# Mutations in a minibinder against a DUF3850 domain-containing protein

The starting design was a 70-residue minibinder that laid its β-strands across a largely helical patch of a DUF3850 domain-containing protein from Vibrionaceae. Binding was never measured; all structures and outcomes here were computed predictions.

Target sequence: MNNFTLHEVKIQSVHFTEILAGRKTHEVRLNDRNYQVGDCLNLKEIDDNGDYTGQEMNSQITHVLEGGQYGLAEGWCVLSLANTTPMQGIRLIGYLRDRLQENCDCTEAAYPLIEKAGCTTDDAKRTVEAGRCWVDEANHFLKKIGEGVA

Starting design: RSLLAQGMAYVKDESEAIDLLEDRGFSDVERLRAKGPRYLQLTKGNIVAIVPLRKDGDRLRLIIMIYARR

Computed backbone of the complex, before any changes:
Amino acid sequence: MNNFTLHEVKIQSVHFTEILAGRKTHEVRLNDRNYQVGDCLNLKEIDDNGDYTGQEMNSQITHVLEGGQYGLAEGWCVLSLANTTPMQGIRLIGYLRDRLQENCDCTEAAYPLIEKAGCTTDDAKRTVEAGRCWVDEANHFLKKIGEGVA
Amino acid sequence: RSLLAQGMAYVKDESEAIDLLEDRGFSDVERLRAKGPRYLQLTKGNIVAIVPLRKDGDRLRLIIMIYARR
């Protein structure tokens, strides 16, 4: 689907926060925009005075429930939105884990160089030990996420 | 306690890494080999910088470790 529409809409701060946190995955709107699955919703946060805060986010519409059913009035709709926040967080955790693993590997390989320079390796070893524990925690979390998704 | 500081930096190349440390008073550059990446060693009085050089695209990512000699 190459031709989607970008719909700019205002959203109150309380609802914006819930979508950003991944707890709210929908929007209830008057369907005056002919919302289609595949379209993008650009949510611009407003405060209680109706002023833009400068915060915004994009989400793709994955489903449109039309009104005239379930107590939803004719002309209204419920938009289901793709939740991108967990995927962004997962990518960041993987990146940080990889960088920490690299730092641990490089530091451990440097133990002979540290000793040859007249320094002890005790602190370096403690740093590597802590870092590898954090890598293990990240791996455990990512495995749990993959099992839940799969 | 011998590990005084640890930090990270991105530089264009090895020359820029040396400049960064020399600007902070380090001197006597040595190029070292270990299992893995290349390392720089520089000194400033009784302290030693040991710096693995990691290629990261078109830049180098430095792990700057500062140790005190015994």

The target site ran from Arg99 to Thr127, and all residues numbered 70 or below belong to the binder. At one end, binder Arg54 and Arg61 met the polar region around target Glu102 and Asn103. Binder Tyr39, Ile50 and Tyr67 covered a nonpolar stretch including Ala110, Leu113, Ile114 and Cys119, while binder Ser2 hydrogen-bonded to Thr120 and Asp123.

## R1Y, Q41E and A68L

Predicted affinity for the R1Y, Q41E and A68L variant went down. The original residues only grazed the target: Arg1 at Asp123, Gln41 at Leu113 and Ala117, and Ala68 at Cys119. The variant could not be placed reliably, and these marginal contacts did not explain the loss.

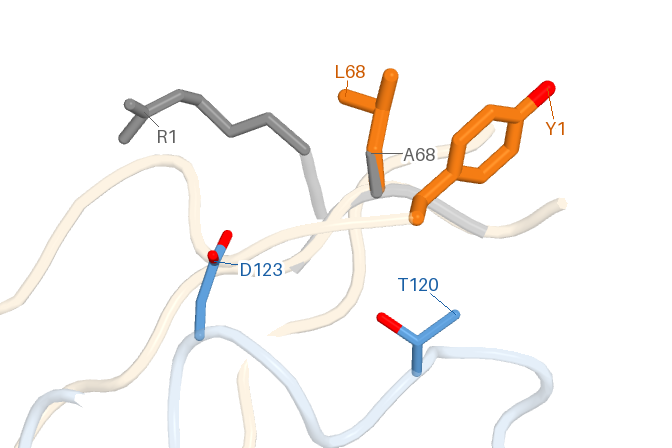
R1Y and A68L overlaid on the earlier pose near target Thr120 and Asp123, with old side chains gray, new ones orange and target residues blue. Only one of the repeated predictions is pictured each time, with dashes for its possible hydrogen bonds; the discussion ignores those that don't recur across predictions.

## K35R and Y39H

As a result of K35R and Y39H, modelled affinity decreased sharply. Lys35 had only brushed target Ala109, but Tyr39 had hydrogen-bonded to the Cys106 backbone and rested against Ala110 and Leu113. No dependable binding mode emerged. The smaller, more polar histidine may have suited this surface poorly, although neither mutation was tested alone.

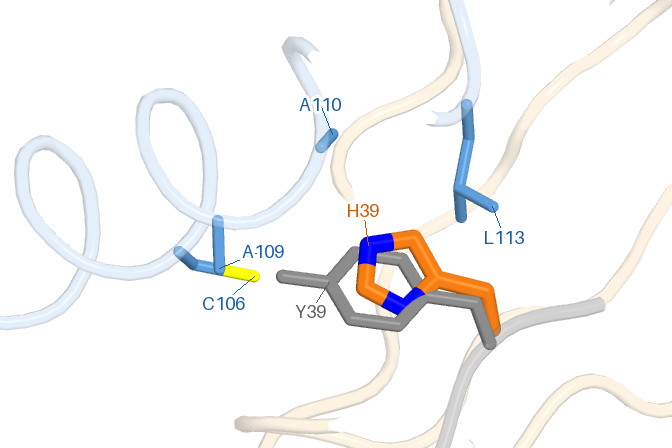
Y39H beside target Cys106, Ala109, Ala110 and Leu113.

## R1E and R61Y

Introducing R1E and R61Y lowered the binder's predicted affinity and left its placement uncertain. Arg61, though near the like-charged target Arg99, had formed a salt bridge with Glu102 and a hydrogen bond with Asn103. Tyrosine cannot form that bridge, and Glu1 may have repelled target Asp123. The starting design was retained.

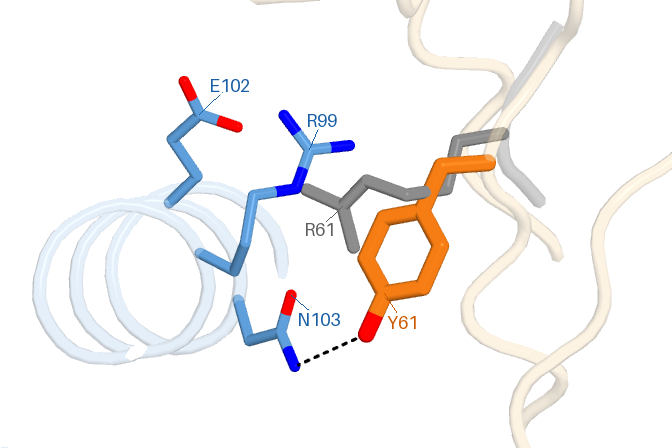
R61Y beside target Arg99, Glu102 and Asn103.

## M8E and A34S

The binder was modified through M8E and A34S, and its computed affinity rose. Ser34 kept alanine's contact with target Leu113 and added a hydrogen bond to the Ala109 backbone, while binder Arg70 gained one to the Cys119 backbone. Met8 had grazed Asn103, and Glu8 made no stable contact. The small hydroxyl was a plausible but unproven source of the gain. Both mutations were carried forward.

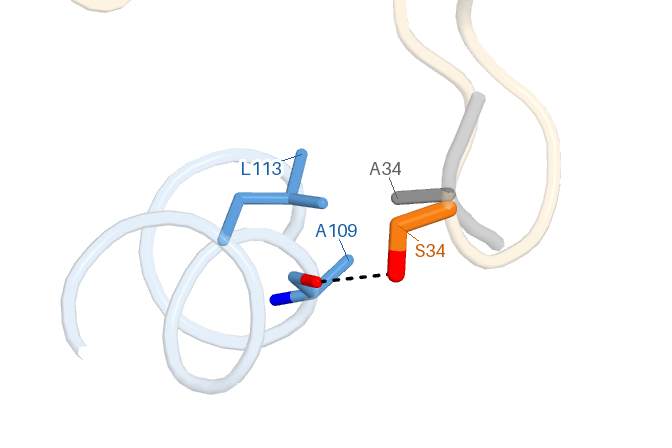
A34S beside target Ala109 and Leu113.

## Y39F and I63V

Predicted affinity for the Y39F and I63V variant went down. Phe39 still covered target Ala110 and Leu113 but lacked the hydroxyl that had bonded to the Cys106 backbone. Ile63 had leaned on Asn103 and Cys106, whereas the shorter valine scarcely reached Asn103. Either loss could have been responsible.

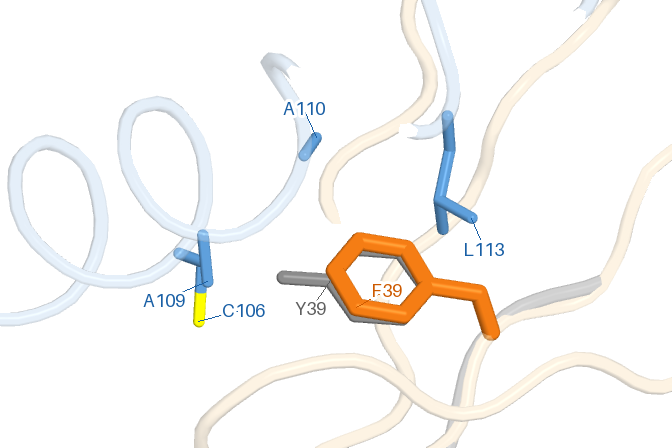
Y39F beside target Cys106, Ala109, Ala110 and Leu113.

## Q6E and R54Y

As a result of Q6E and R54Y, expected affinity decreased. Tyr54 stayed against target Cys106 but gave up arginine's packing and salt bridge with Glu102. Position 6 remained peripheral, near Thr127. Both mutations made the binder more negative, which may have been unfavorable at a site with several acidic residues.

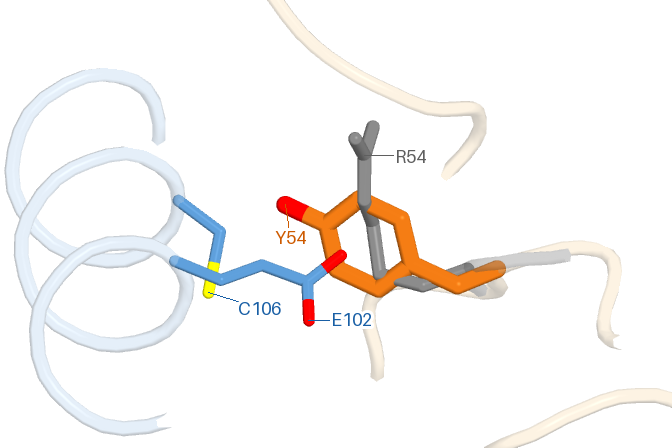
R54Y beside target Glu102 and Cys106.

## I63L

Introducing I63L raised the binder's predicted affinity. Leu63 kept the contact with target Asn103 but not Cys106, and the surrounding polar contacts shifted. Binder Glu8 and Arg54 gained hydrogen bonds to Asn103, Arg54 left Glu102, and Arg61 bonded to the Arg99 backbone. Leucine's different branching may have let these neighbors settle more favorably. The mutation was kept.

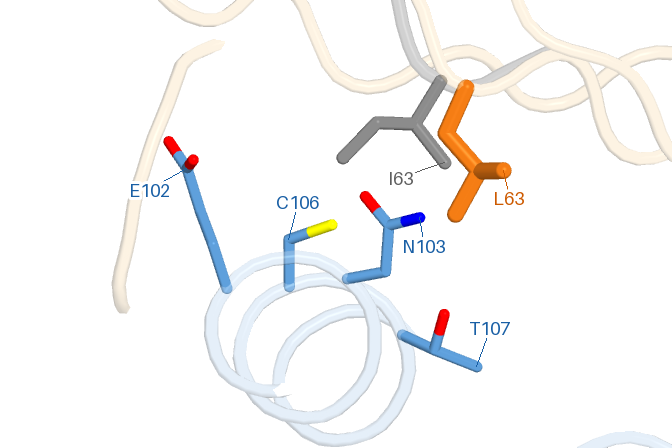
I63L beside target Glu102, Asn103, Cys106 and Thr107.

## S2Q

With S2Q, the binder's modelled affinity fell. Ser2 had hydrogen-bonded to the side chain and backbone of target Thr120 and, through its own backbone, to Asp123. Gln2 merely skimmed these residues and Asp122, suggesting that it was too long for this close arrangement.

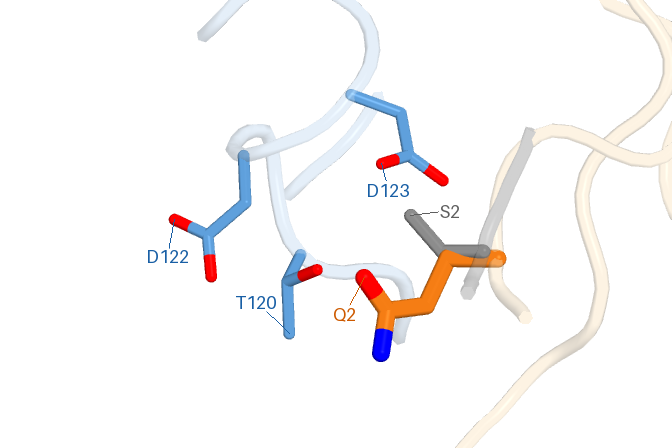
S2Q beside target Thr120, Asp122 and Asp123.

## M65L

Predicted affinity for the M65L variant dropped. Met65 had rested on target Thr107, which Leu65 hardly reached. Both are hydrophobic, so methionine's longer, more flexible chain probably made the difference.

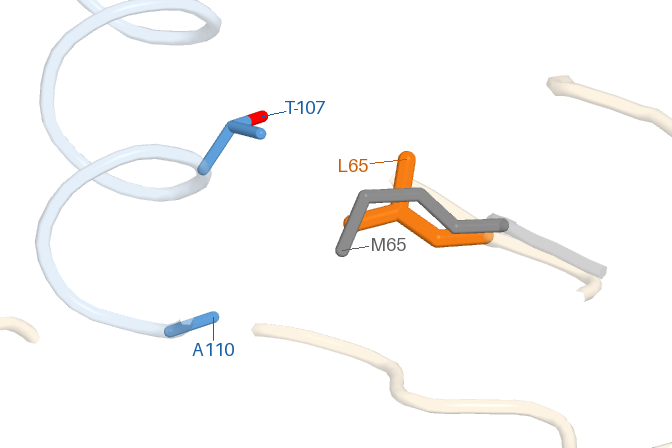
M65L beside target Thr107 and Ala110.

## L63M

As a result of L63M, computed affinity decreased. Methionine lay against target Asn103 just as leucine had, so the contacts offered no explanation.

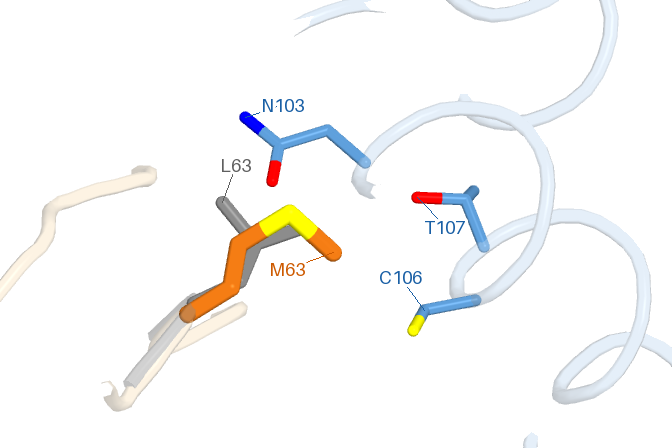
L63M beside target Asn103, Cys106 and Thr107.

## P37R, Y67F and A68R

Introducing P37R, Y67F and A68R raised predicted affinity. Pro37 had contacted only target Cys106; Arg37 also reached Asp105 and formed a salt bridge with Glu102. Phe67 preserved tyrosine's packing against Ile114, Cys119 and Ala124, and position 68 still only grazed Cys119. Elsewhere, binder Lys35 settled onto Ala109 and Tyr39 bonded to the Ala110 backbone. A positive charge beside two target acids was the likeliest benefit, though it was not isolated. All three mutations joined the best design so far.

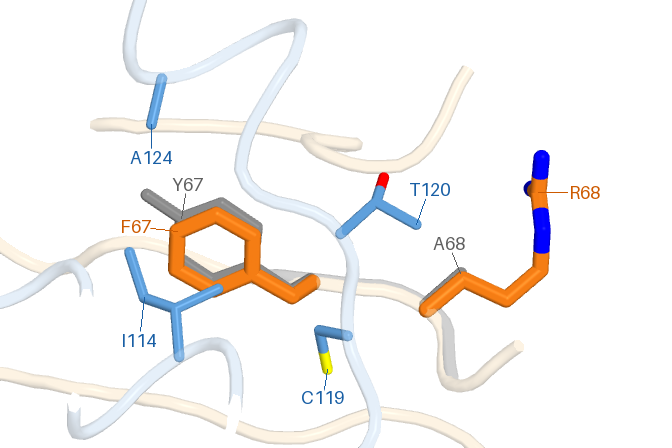
Y67F and A68R beside target Ile114, Cys119, Thr120 and Ala124.

## L63Y, F67P and R70E

The binder was altered through L63Y, F67P and R70E, and its expected affinity fell. Tyr63 added contact with target Cys106, but Pro67 lost Ala124 and Glu70 lost arginine's salt bridge with Glu115. Binder Ser2 also lost its hydrogen bonds. Charge reversal and a proline within a strand were both plausible causes.

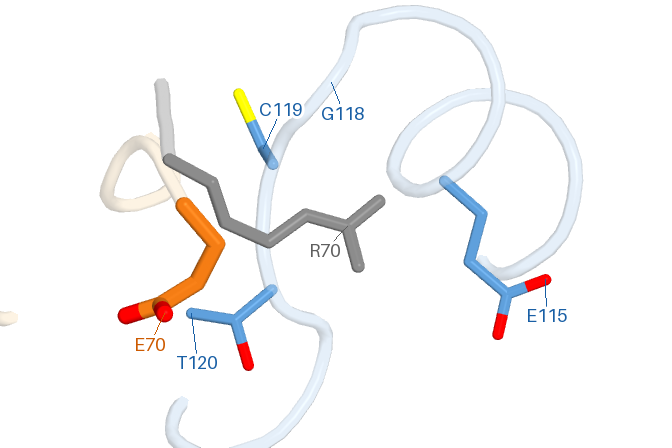
R70E beside target Glu115, Gly118, Cys119 and Thr120.

## V48I

Predicted affinity for the V48I variant stayed about the same. Both side chains sat against target Cys119, and a new contact between binder Arg69 and Gly118 brought no evident benefit. Valine was retained.

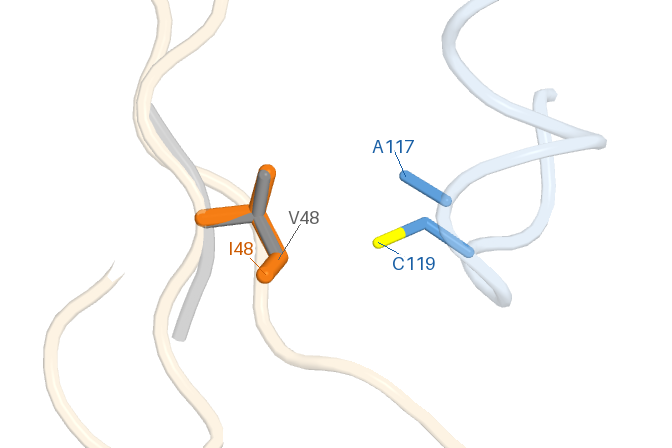
V48I beside target Ala117 and Cys119.

## R37E and R61Q

As a result of R37E and R61Q, modelled affinity decreased. Glu37 lost arginine's hold on target Glu102, Asp105 and Cys106, consistent with repulsion between acids. Gln61 still touched Arg99 but no longer hydrogen-bonded to its backbone or to Asn103. Removing the like charge beside Arg99 apparently did not compensate.

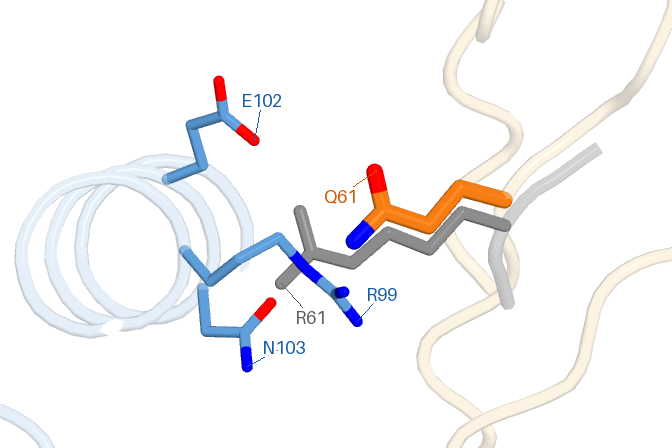
R61Q beside target Arg99, Glu102 and Asn103.

## P52A

Introducing P52A left predicted affinity essentially unchanged. Alanine contacted target Cys106 as proline had, suggesting that a small nonpolar residue sufficed. Binder Ile50 gained contact with Leu113, while Arg61 lost its bond to the Arg99 backbone. Proline stayed.

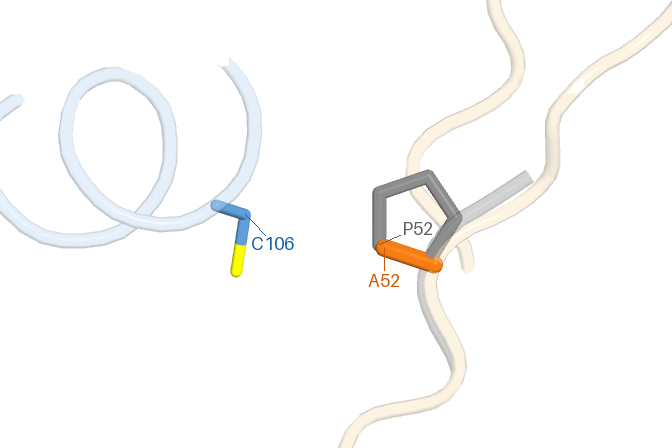
P52A beside target Cys106.

## R37S, R61Y and R69I

With R37S, R61Y and R69I, the binder's computed affinity fell. Ser37 made no lasting contact, forfeiting the bridge to target Glu102. Tyr61 lay against Arg99 without arginine's hydrogen bonds, and Ile69 exchanged a bond to the Ala117 backbone for contact with Gly118. The lost polar interactions probably mattered, but their shares could not be separated.

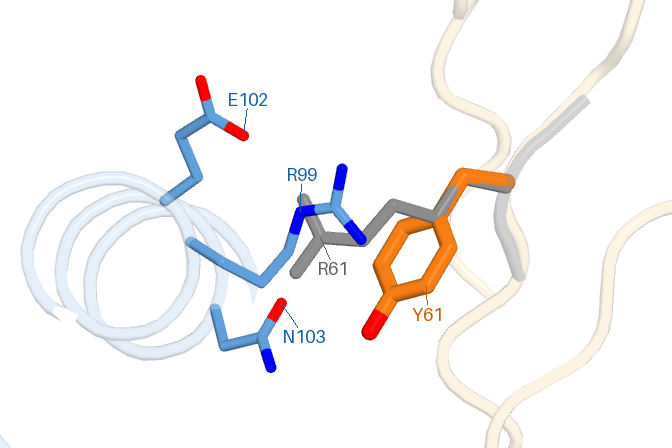
R61Y beside target Arg99, Glu102 and Asn103.

## I50D, R54P and F67A

Predicted affinity for the I50D, R54P and F67A variant went down steeply. Ile50 had packed against target Ile114, whereas Asp50 brought a charge to this nonpolar surface and scarcely met it. Ala67 kept Cys119 but lost Ile114 and Ala124, and Pro54 lost arginine's contacts with Asn103 and Cys106. Uncovering the hydrophobic patch, perhaps with strand distortion from proline, could account for the large decline.

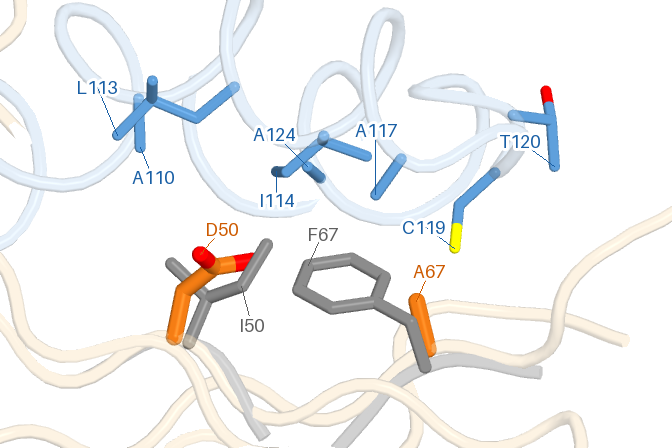
F67A and I50D beside target Ala110, Leu113, Ile114, Ala117, Cys119, Thr120 and Ala124.

## The design carrying M8E, A34S, P37R, I63L, Y67F and A68R

The best design overall combined these six mutations. Its interface was modelled with confidence, and its predicted affinity was far above that of the starting design.

Final design: RSLLAQGEAYVKDESEAIDLLEDRGFSDVERLRSKGRRYLQLTKGNIVAIVPLRKDGDRLRLLIMIFRRR

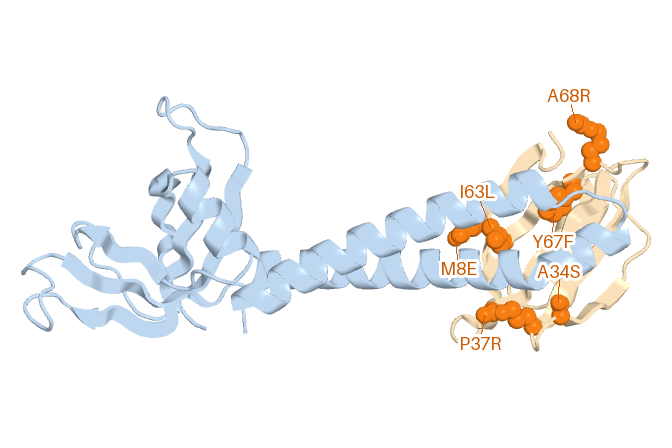
The final complex, with the target pale blue, the binder pale orange and side chains that differ from the start as orange spheres.

The predictions favored nonpolar cover for target Leu113, Ile114, Cys119 and Ala124, supplied by binder Leu32, Ile50, valine or isoleucine at 48, and an aromatic ring at 67. Alongside it, they favored hydroxyl groups able to reach the target backbone, as in Ser2, Ser34 and Tyr39. At the polar end, the preferred design placed arginines at 37, 54 and 61 around target Glu102 and Asn103, while Arg70 paired with Glu115 across the site.

Single mutations gave the firmest guidance: serine over glutamine at 2, leucine over isoleucine or methionine at 63, and methionine over leucine at 65. The combined variants argued, less directly, against acidic residues at 37, 50 or 70, new prolines in the contacting strands, and removing the interface arginines, the Tyr39 hydroxyl or the ring at 67.